# Designing a minibinder for a probable nicotinate-nucleotide adenylyltransferase

Target, from a Chloroflexota bacterium: MKRGILGGTFDPVHRAHVELAECAQEQLALDSVLWIPAGDPWRKKGRTIAPAEDRLAMVRLTVETKPTWSVSTSELERKSPTYSVDTLEELREQHEGDNFTLVLGQDALEDLPNWHEPKRLIQLTTLAVAVRGDKRQTNTELEALLPGLSKRVTWLDMPQLPFSATQVRTLASQGTPLVGFVPTAVEAYIRAHHLYGAS

Starting binder: SQDDAILGHALIFLEFLQEQAKKGDLKFSQYEKYLRKNRSDFPGFSPDDLEELVDLIKKGKDNDISLDDFDRKIRRFIRRLRRR

Predicted starting complex, target first:
């Protein structure tokens, strides 16, 4: 099985996450995409994030639209800190014989040398990356820091999109309709649970 | 207005296309594919609206129109959506 892995805080999940998962699955012929909400997003300290149960619920509402998408709660159940390498080790044990593709934006790829055990991580998975800037320069710079990385990266053919979780949270707080920014069921959830100051 | 709030996604997307065009970053095939795949994200678009926007992106990418003309046509597109 060729399994895509899409990690993130998902506060909330939005259209750019969906586009990323769809493009990765189509272009790499992935059999499935496993969505993994972050348990303790240590790089997001200093900002209050929505409760884990709400973030998980919104991701579940998103993945139910597609039979090949599923959700893992493993990072939500793990005590801090949460490392992507540990998650991938668990997945290899649970899904013996599967090939994993970690699906990221280019900003996340550029930060990857600072992740926990990045050399081990790239041995466990290939990477599918949404382009944002100069991918050739990024490949050169990252290969110098982490030899072998560029051979693990596939660059996705998808547009840059002006959508972000911060934007959705702001629009929700203003009472602005979220159609086109998040799945319809996610918008209904945000309003019913008064997330982000929504009415 | 209420119409602006309902059109928020479309407005942000259209303004982003203007920005991409100014930077020389308008990648026609990627945006055409995105628009055709995600029609339900644009409930105010008729089929003719979608085709008009795709054609405009192509003209902007190919430099068949000026940046001022591209910008003006996007603003006209926005005004038409608001009248519905």

All structures here were computed rather than measured, so every effect on binding is a prediction.

## Helix 1 and the target's loops

Trial 1 made the edits I6L and F13A in the binder's first helix. Ile6 had grazed the target's Val179, and Phe13 had lightly touched its Leu161, Pro162 and Phe163. In summary, predicted binding went sharply downward, and the starting design remained the current lead. Leu6 had no lasting contact, Ala13 only brushed Pro162, and the binder's His9 shifted from target Phe163 and Gly180 toward Pro177. The lightly touching residues may have helped position their neighbor.

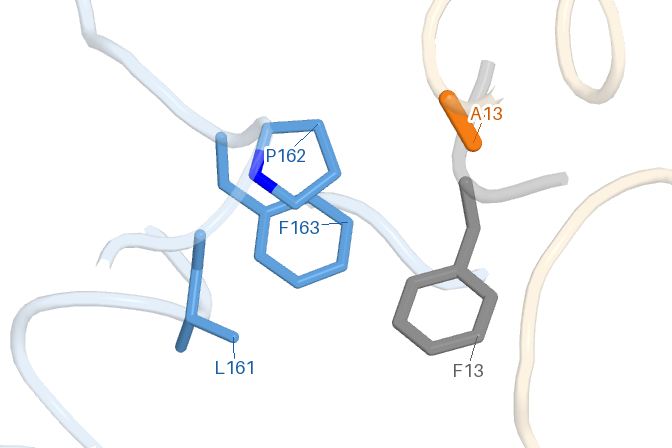
F13A beside target Leu161, Pro162 and Phe163, with the old side chain gray, the new one orange and the target's residues blue. These views use one predicted model apiece and draw its polar contacts as dashes; some don't hold up in repeat predictions, and the text doesn't count them.

Trial 2 introduced H9F and F16H. His9 had rested against target Phe163, Gly180 and Phe181, hydrogen bonding to the Gly180 backbone, while Phe16 had lain along Gln160, Leu161 and Pro162. Here is what the pair did: it raised predicted affinity, and both edits entered the current lead. Phe9 gave up the hydrogen bond but also reached target Arg15, and His16 bonded to the Gln160 backbone. The binder's Tyr34 gained a hydrogen bond to Arg15, while its Lys33 lost a salt bridge to target Glu26. A nonpolar ring plausibly suited the aromatic patch, and a polar ring the exposed backbone.

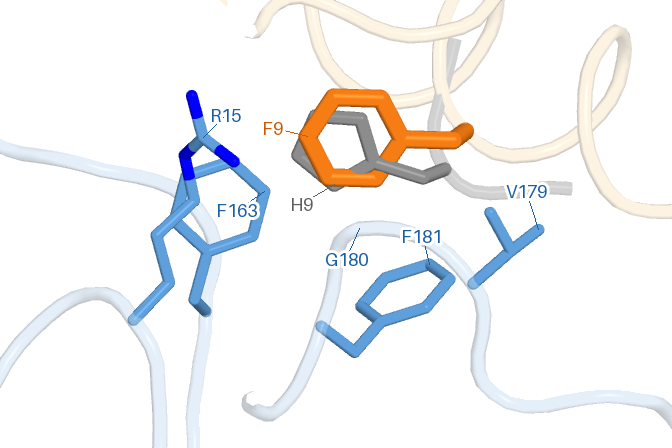
H9F among target Arg15, Phe163, Val179, Gly180 and Phe181.

Trial 3 combined Q20K, K22R and L26I. Gln20 had skimmed the target's Gln160, while Lys22 and Leu26 had made no lasting contact. With these edits, the binder was predicted to hold the target more firmly, and all three joined the current lead. Lys20 hydrogen bonded to Gln160, whereas Arg22 and Ile26 stayed off the target. Lysine's longer reach was a likely explanation, although the other edits may have acted within the binder.

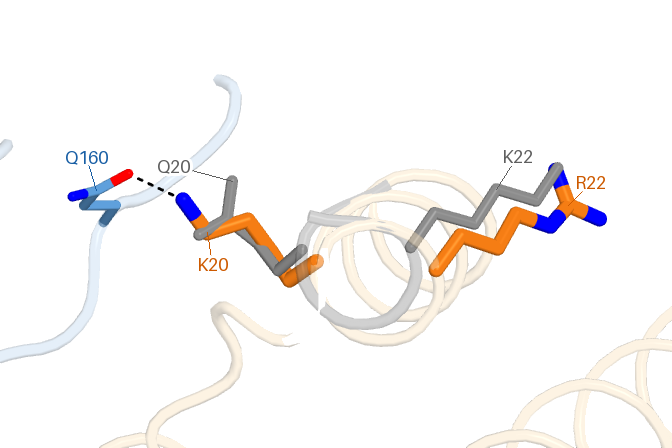
Q20K and K22R, shown with target Gln160.

## The surface around target Arg15 and Pro159

Trial 4 paired Y34F, in helix 2, with F42L, in the following loop. Tyr34 had bonded to target Arg15 and leaned on Glu19, Pro159 and Leu161, while Phe42 had lain against Arg15. Following these edits, the target was predicted to be bound worse than by the current lead, so neither was kept. Phe34 preserved the packing but lacked the hydroxyl for the hydrogen bond, and Leu42 hardly reached Arg15. Either weakened contact with that arginine could have explained the decline.

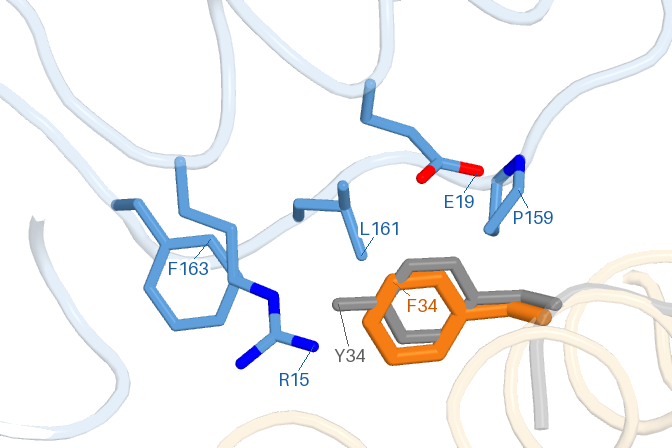
Y34F with target Arg15, Glu19, Pro159, Leu161 and Phe163.

Trial 5 brought together A5S, F13M and Y31I. Ala5 had sat against target Pro177, and Phe13 had grazed Leu161 through Phe163. Tyr31 had covered Pro159 and bonded to the Gln160 backbone. What the edits produced was far weaker predicted binding, and they were dropped. The binder could not be placed reliably, leaving its new contacts unknown. Isoleucine's inability to make Tyr31's side-chain hydrogen bond was one possible cause.

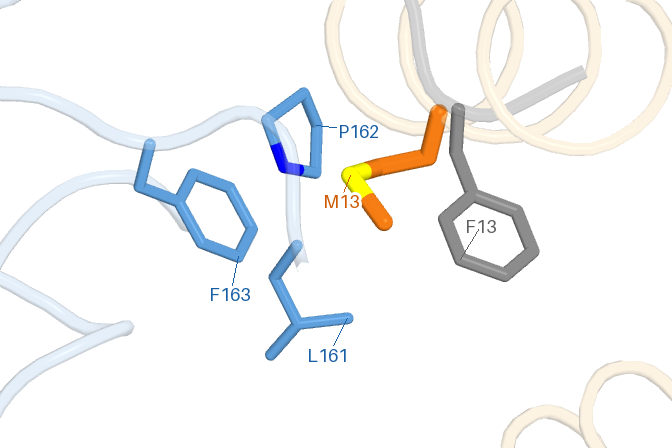
F13M near target Leu161, Pro162 and Phe163.

Trial 6 made Y34S, K37R and P43L. Tyr34 had spanned target Arg15, Glu19, Pro159 and Leu161, Lys37 had formed salt bridges with Glu19 and Glu22, and Pro43 had nestled against Val179 and Gly180. With these edits present, the binder's predicted hold loosened greatly, and the current lead stood. No dependable binding arrangement emerged. Arginine preserved the positive charge, so losing the tyrosine ring or the proline's rigidity seemed more suspect.

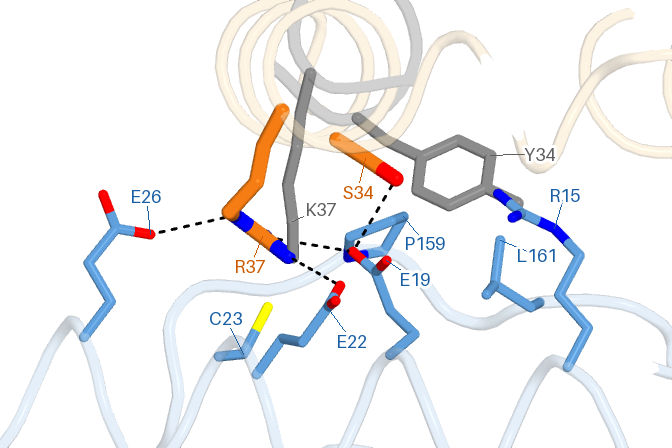
Y34S and K37R with target Arg15, Glu19, Glu22, Cys23, Glu26, Pro159 and Leu161.

## Binder position 9 and target Phe163, Gly180 and Phe181

Trial 7 restored two starting residues through F9H and K20Q. Phe9 had touched target Arg15, Phe163, Gly180 and Phe181, and Lys20 had bonded to Gln160. In short, predicted binding moved downward, so Phe9 and Lys20 stayed. His9 recovered its bond to the Gly180 backbone but lost Arg15, and Gln20 only skimmed Gln160. The binder's Tyr34 and Asp41 backbone also lost their hydrogen bonds to Arg15. This supported the value of Phe9 and Lys20 together, without separating them.

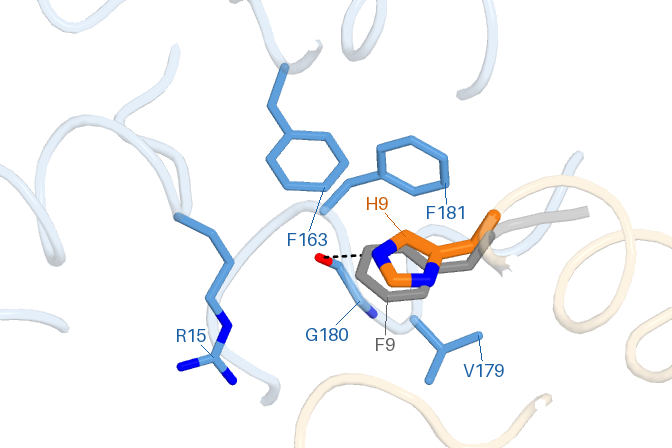
F9H among target Arg15, Phe163, Val179, Gly180 and Phe181.

Trial 8 combined F9I and Y34F. Both old residues had contacted target Arg15, Phe9 from the Phe163 and Phe181 patch and Tyr34 through a hydrogen bond. The pair lowered predicted affinity steeply and was discarded. Ile9 and Phe34 kept their other contacts but both lost Arg15, and a new bond from the binder's Asn38 to that arginine evidently did not compensate. The fall exceeded that of trial 4, which shared Y34F, suggesting that isoleucine stood in poorly for the ring at position 9.

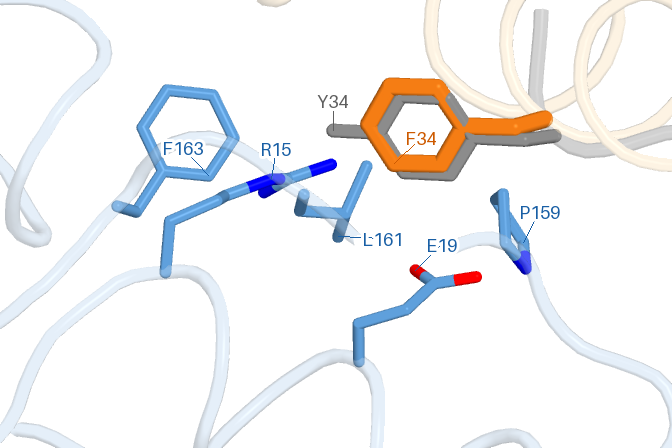
Y34F beside target Arg15, Glu19, Pro159, Leu161 and Phe163.

## Contacts with target Pro177, Pro159 and Pro162

Trial 9 made A5I and Y31L. Ala5 had met target Pro177, while Tyr31 had covered Pro159 and bonded to the Gln160 backbone. With these edits, the binder was predicted to hold the target much less firmly, and neither was kept. Its position on the target became uncertain. Isoleucine may have crowded Pro177, or leucine may have failed to replace tyrosine's ring and hydroxyl. Trial 5 had also changed both positions, so their effects remained entangled.

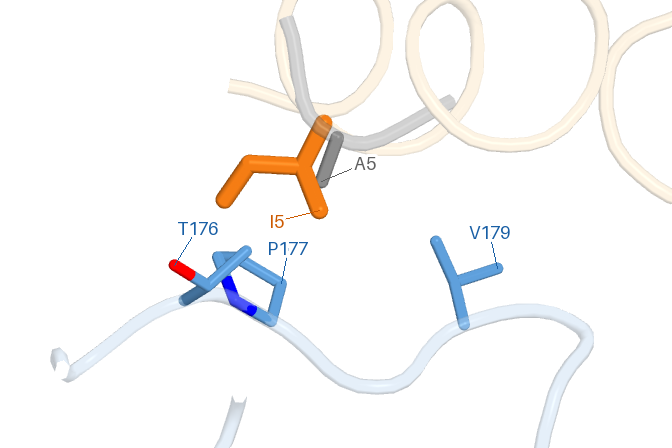
A5I near target Thr176, Pro177 and Val179, with the variant laid onto the earlier design's pose.

Trial 10 introduced A5V, I12E and Y34D. Ala5 had touched target Pro177, Ile12 had fitted against Pro162 and Phe181, and Tyr34 had reached from Arg15 and Glu19 to Pro159 and Leu161. Following these edits, predicted binding was far worse than for the current lead, which was retained. The modeling gave no trustworthy placement. Glu12 could have put a charge against a nonpolar patch, and Asp34 could have been repelled by target Glu19.

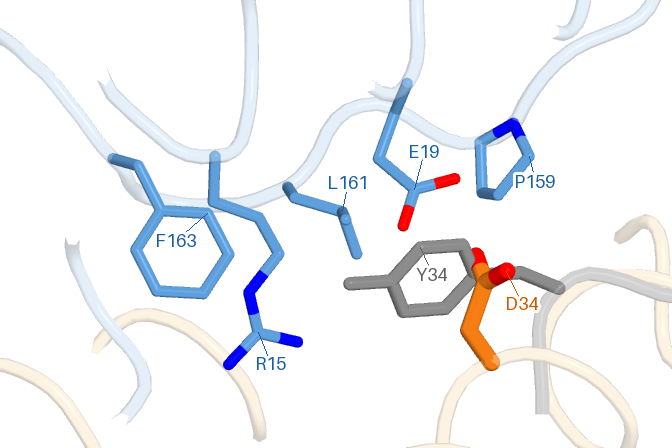
Y34D with target Arg15, Glu19, Pro159, Leu161 and Phe163.

Trial 11 made Q2H, F13L and Y34P. Gln2 had brushed target Pro177 and Val179, Phe13 had grazed Leu161 through Phe163, and Tyr34 had bonded to Arg15 while covering Pro159. What these edits produced was much weaker predicted binding, and they were set aside. The complex was too uncertain for contacts to be read. Proline lacks both tyrosine's ring and a backbone amide hydrogen, so it may have removed packing and disturbed helix 2.

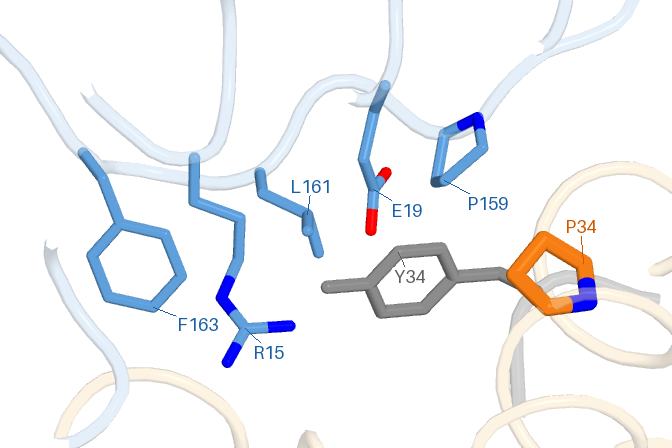
Y34P with target Arg15, Glu19, Pro159, Leu161 and Phe163.

## The target's loop from Pro177 to Phe181

Trial 12 combined S1L, I6V and P43V. Ser1 and Ile6 had lightly touched target Pro177 and Val179, respectively, and Pro43 had rested on Val179 and Gly180. Once these edits were present, the predicted hold loosened sharply, and none was carried forward. Leu1 and Val6 made no persistent contact, and Val43 kept only Val179. The binder's Phe9, Tyr34 and Asp41 backbone all lost contacts with target Arg15. Pro43 may have shaped the loop that supported this network.

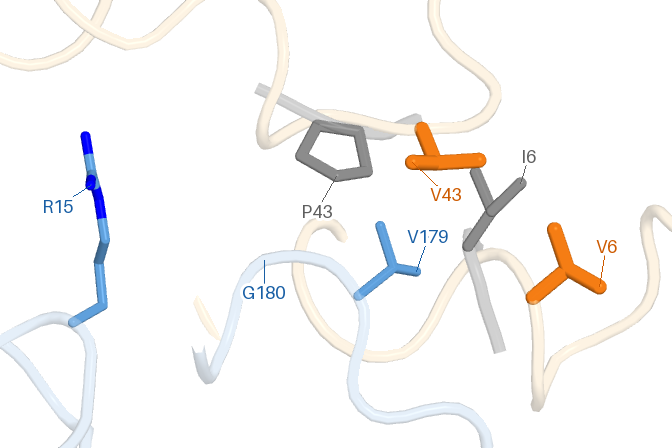
P43V and I6V with target Arg15, Val179 and Gly180.

Trial 13 made F9M, I12M and K33E. Phe9 had bridged target Arg15 and the Phe163 and Phe181 patch, Ile12 had touched Pro162 and Phe181, and Lys33 had formed a salt bridge with Asp157. Overall, predicted binding went steeply downward, leaving the current lead unchanged. Met9 missed Arg15, Met12 added Phe163, and Glu33 lost its hold on the target. The binder's Asp25 also came near the like-charged target Asp134. Unfavorable charges and the missing ring probably outweighed the added packing.

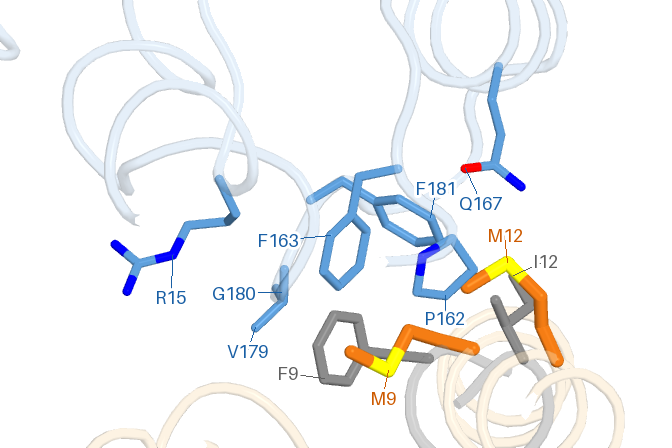
F9M and I12M with target Arg15, Pro162, Phe163, Gln167, Val179, Gly180 and Phe181.

## The target's segment from Asp157 to Pro162

Trial 14 paired Q2F with H16G. Gln2 had skimmed target Pro177 and Val179, while His16 had lain against Gln160 and Pro162 and bonded to the Gln160 backbone. These edits greatly lowered predicted affinity and were not adopted. Phe2 only grazed Val179 and Gly16 only grazed Pro162, although the binder's Ile12 and Lys20 gained some packing. Glycine removed the hydrogen bond and tends to destabilize helices, making it the likelier cause.

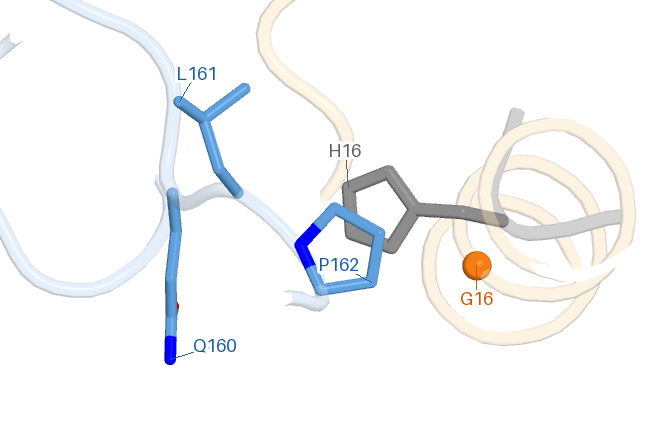
H16G beside target Gln160, Leu161 and Pro162.

Trial 15 introduced Q30Y and K33M. Gln30 had lain along target Asp157, Met158 and Pro159, bonding to Asp157 and the Met158 backbone, and Lys33 had paired with Asp157. With these edits, the binder was predicted to hold the target far less firmly, and the current lead remained. Tyr30 still touched Met158 and Pro159 but made neither hydrogen bond, and Met33 had no lasting contact. Packing apparently could not replace the polar interactions around Asp157.

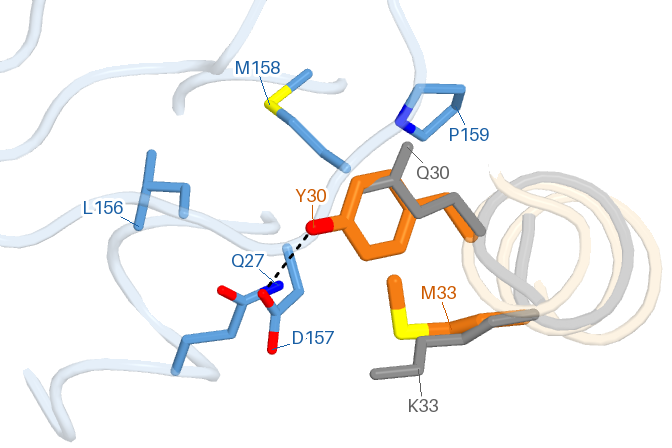
Q30Y and K33M with target Gln27, Leu156, Asp157, Met158 and Pro159.

## Target Arg15 and its neighbors

Trial 16 made F9W, N38Q and P43Y. Phe9 had touched target Arg15, Phe163, Gly180 and Phe181, Asn38 had brushed Arg15 and Glu19, and Pro43 had met Val179 and Gly180. Following these edits, the target was predicted to be bound far worse, and they were dropped. Gln38 bonded to Arg15, but the binder's Tyr34 lost its own bond there. Trp9 lost Arg15 and Phe163, Tyr43 lost Gly180, and the binder's Asp25 approached target Asp134. The larger rings may have displaced the binder.

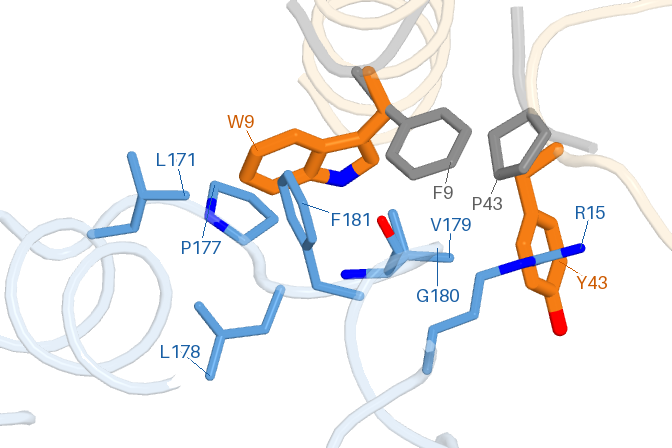
F9W and P43Y with target Arg15, Leu171, Pro177, Leu178, Val179, Gly180 and Phe181.

## What this target wants from a binder

The best design came from trial 3 and carried H9F, F16H, Q20K, K22R and L26I. Its modeled interface was confident, and its predicted binding was far better than that of the starting design.

Final binder: SQDDAILGFALIFLEHLQEKARKGDIKFSQYEKYLRKNRSDFPGFSPDDLEELVDLIKKGKDNDISLDDFDRKIRRFIRRLRRR

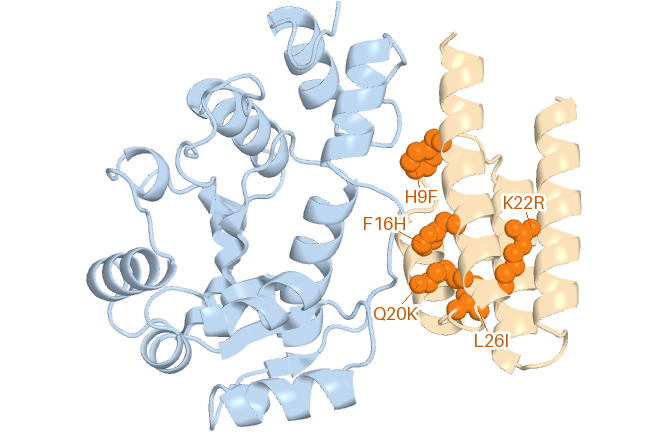
The final complex, with the target pale blue, the binder pale orange and the side chains that differ from the start as orange spheres.

On the binder's first helix, the predictions favored a small Ala5 against target Pro177, Phe9 between Arg15 and the Phe163 and Phe181 patch, and nonpolar Ile12 against Pro162 and Phe181. His16 and Lys20 supplied hydrogen bonds to target Gln160.

On the second helix, they favored polar Gln30 and positive Lys33 at target Asp157, and positive Lys37 at Glu19 and Glu22. Tyr31 and Tyr34 each combined packing against target Pro159 with a hydrogen bond, to the Gln160 backbone and Arg15 respectively. In the binder's loop, Asp41 and Phe42 engaged target Arg15, and Pro43 fitted against Val179 and Gly180.

The predictions disfavored designs that gave up contacts with target Arg15, replaced either tyrosine or Pro43, put acids near the target's acidic or nonpolar patches, or placed glycine or proline within the binding helices. Every trial changed several residues, so these preferences remained inferences from combinations of edits.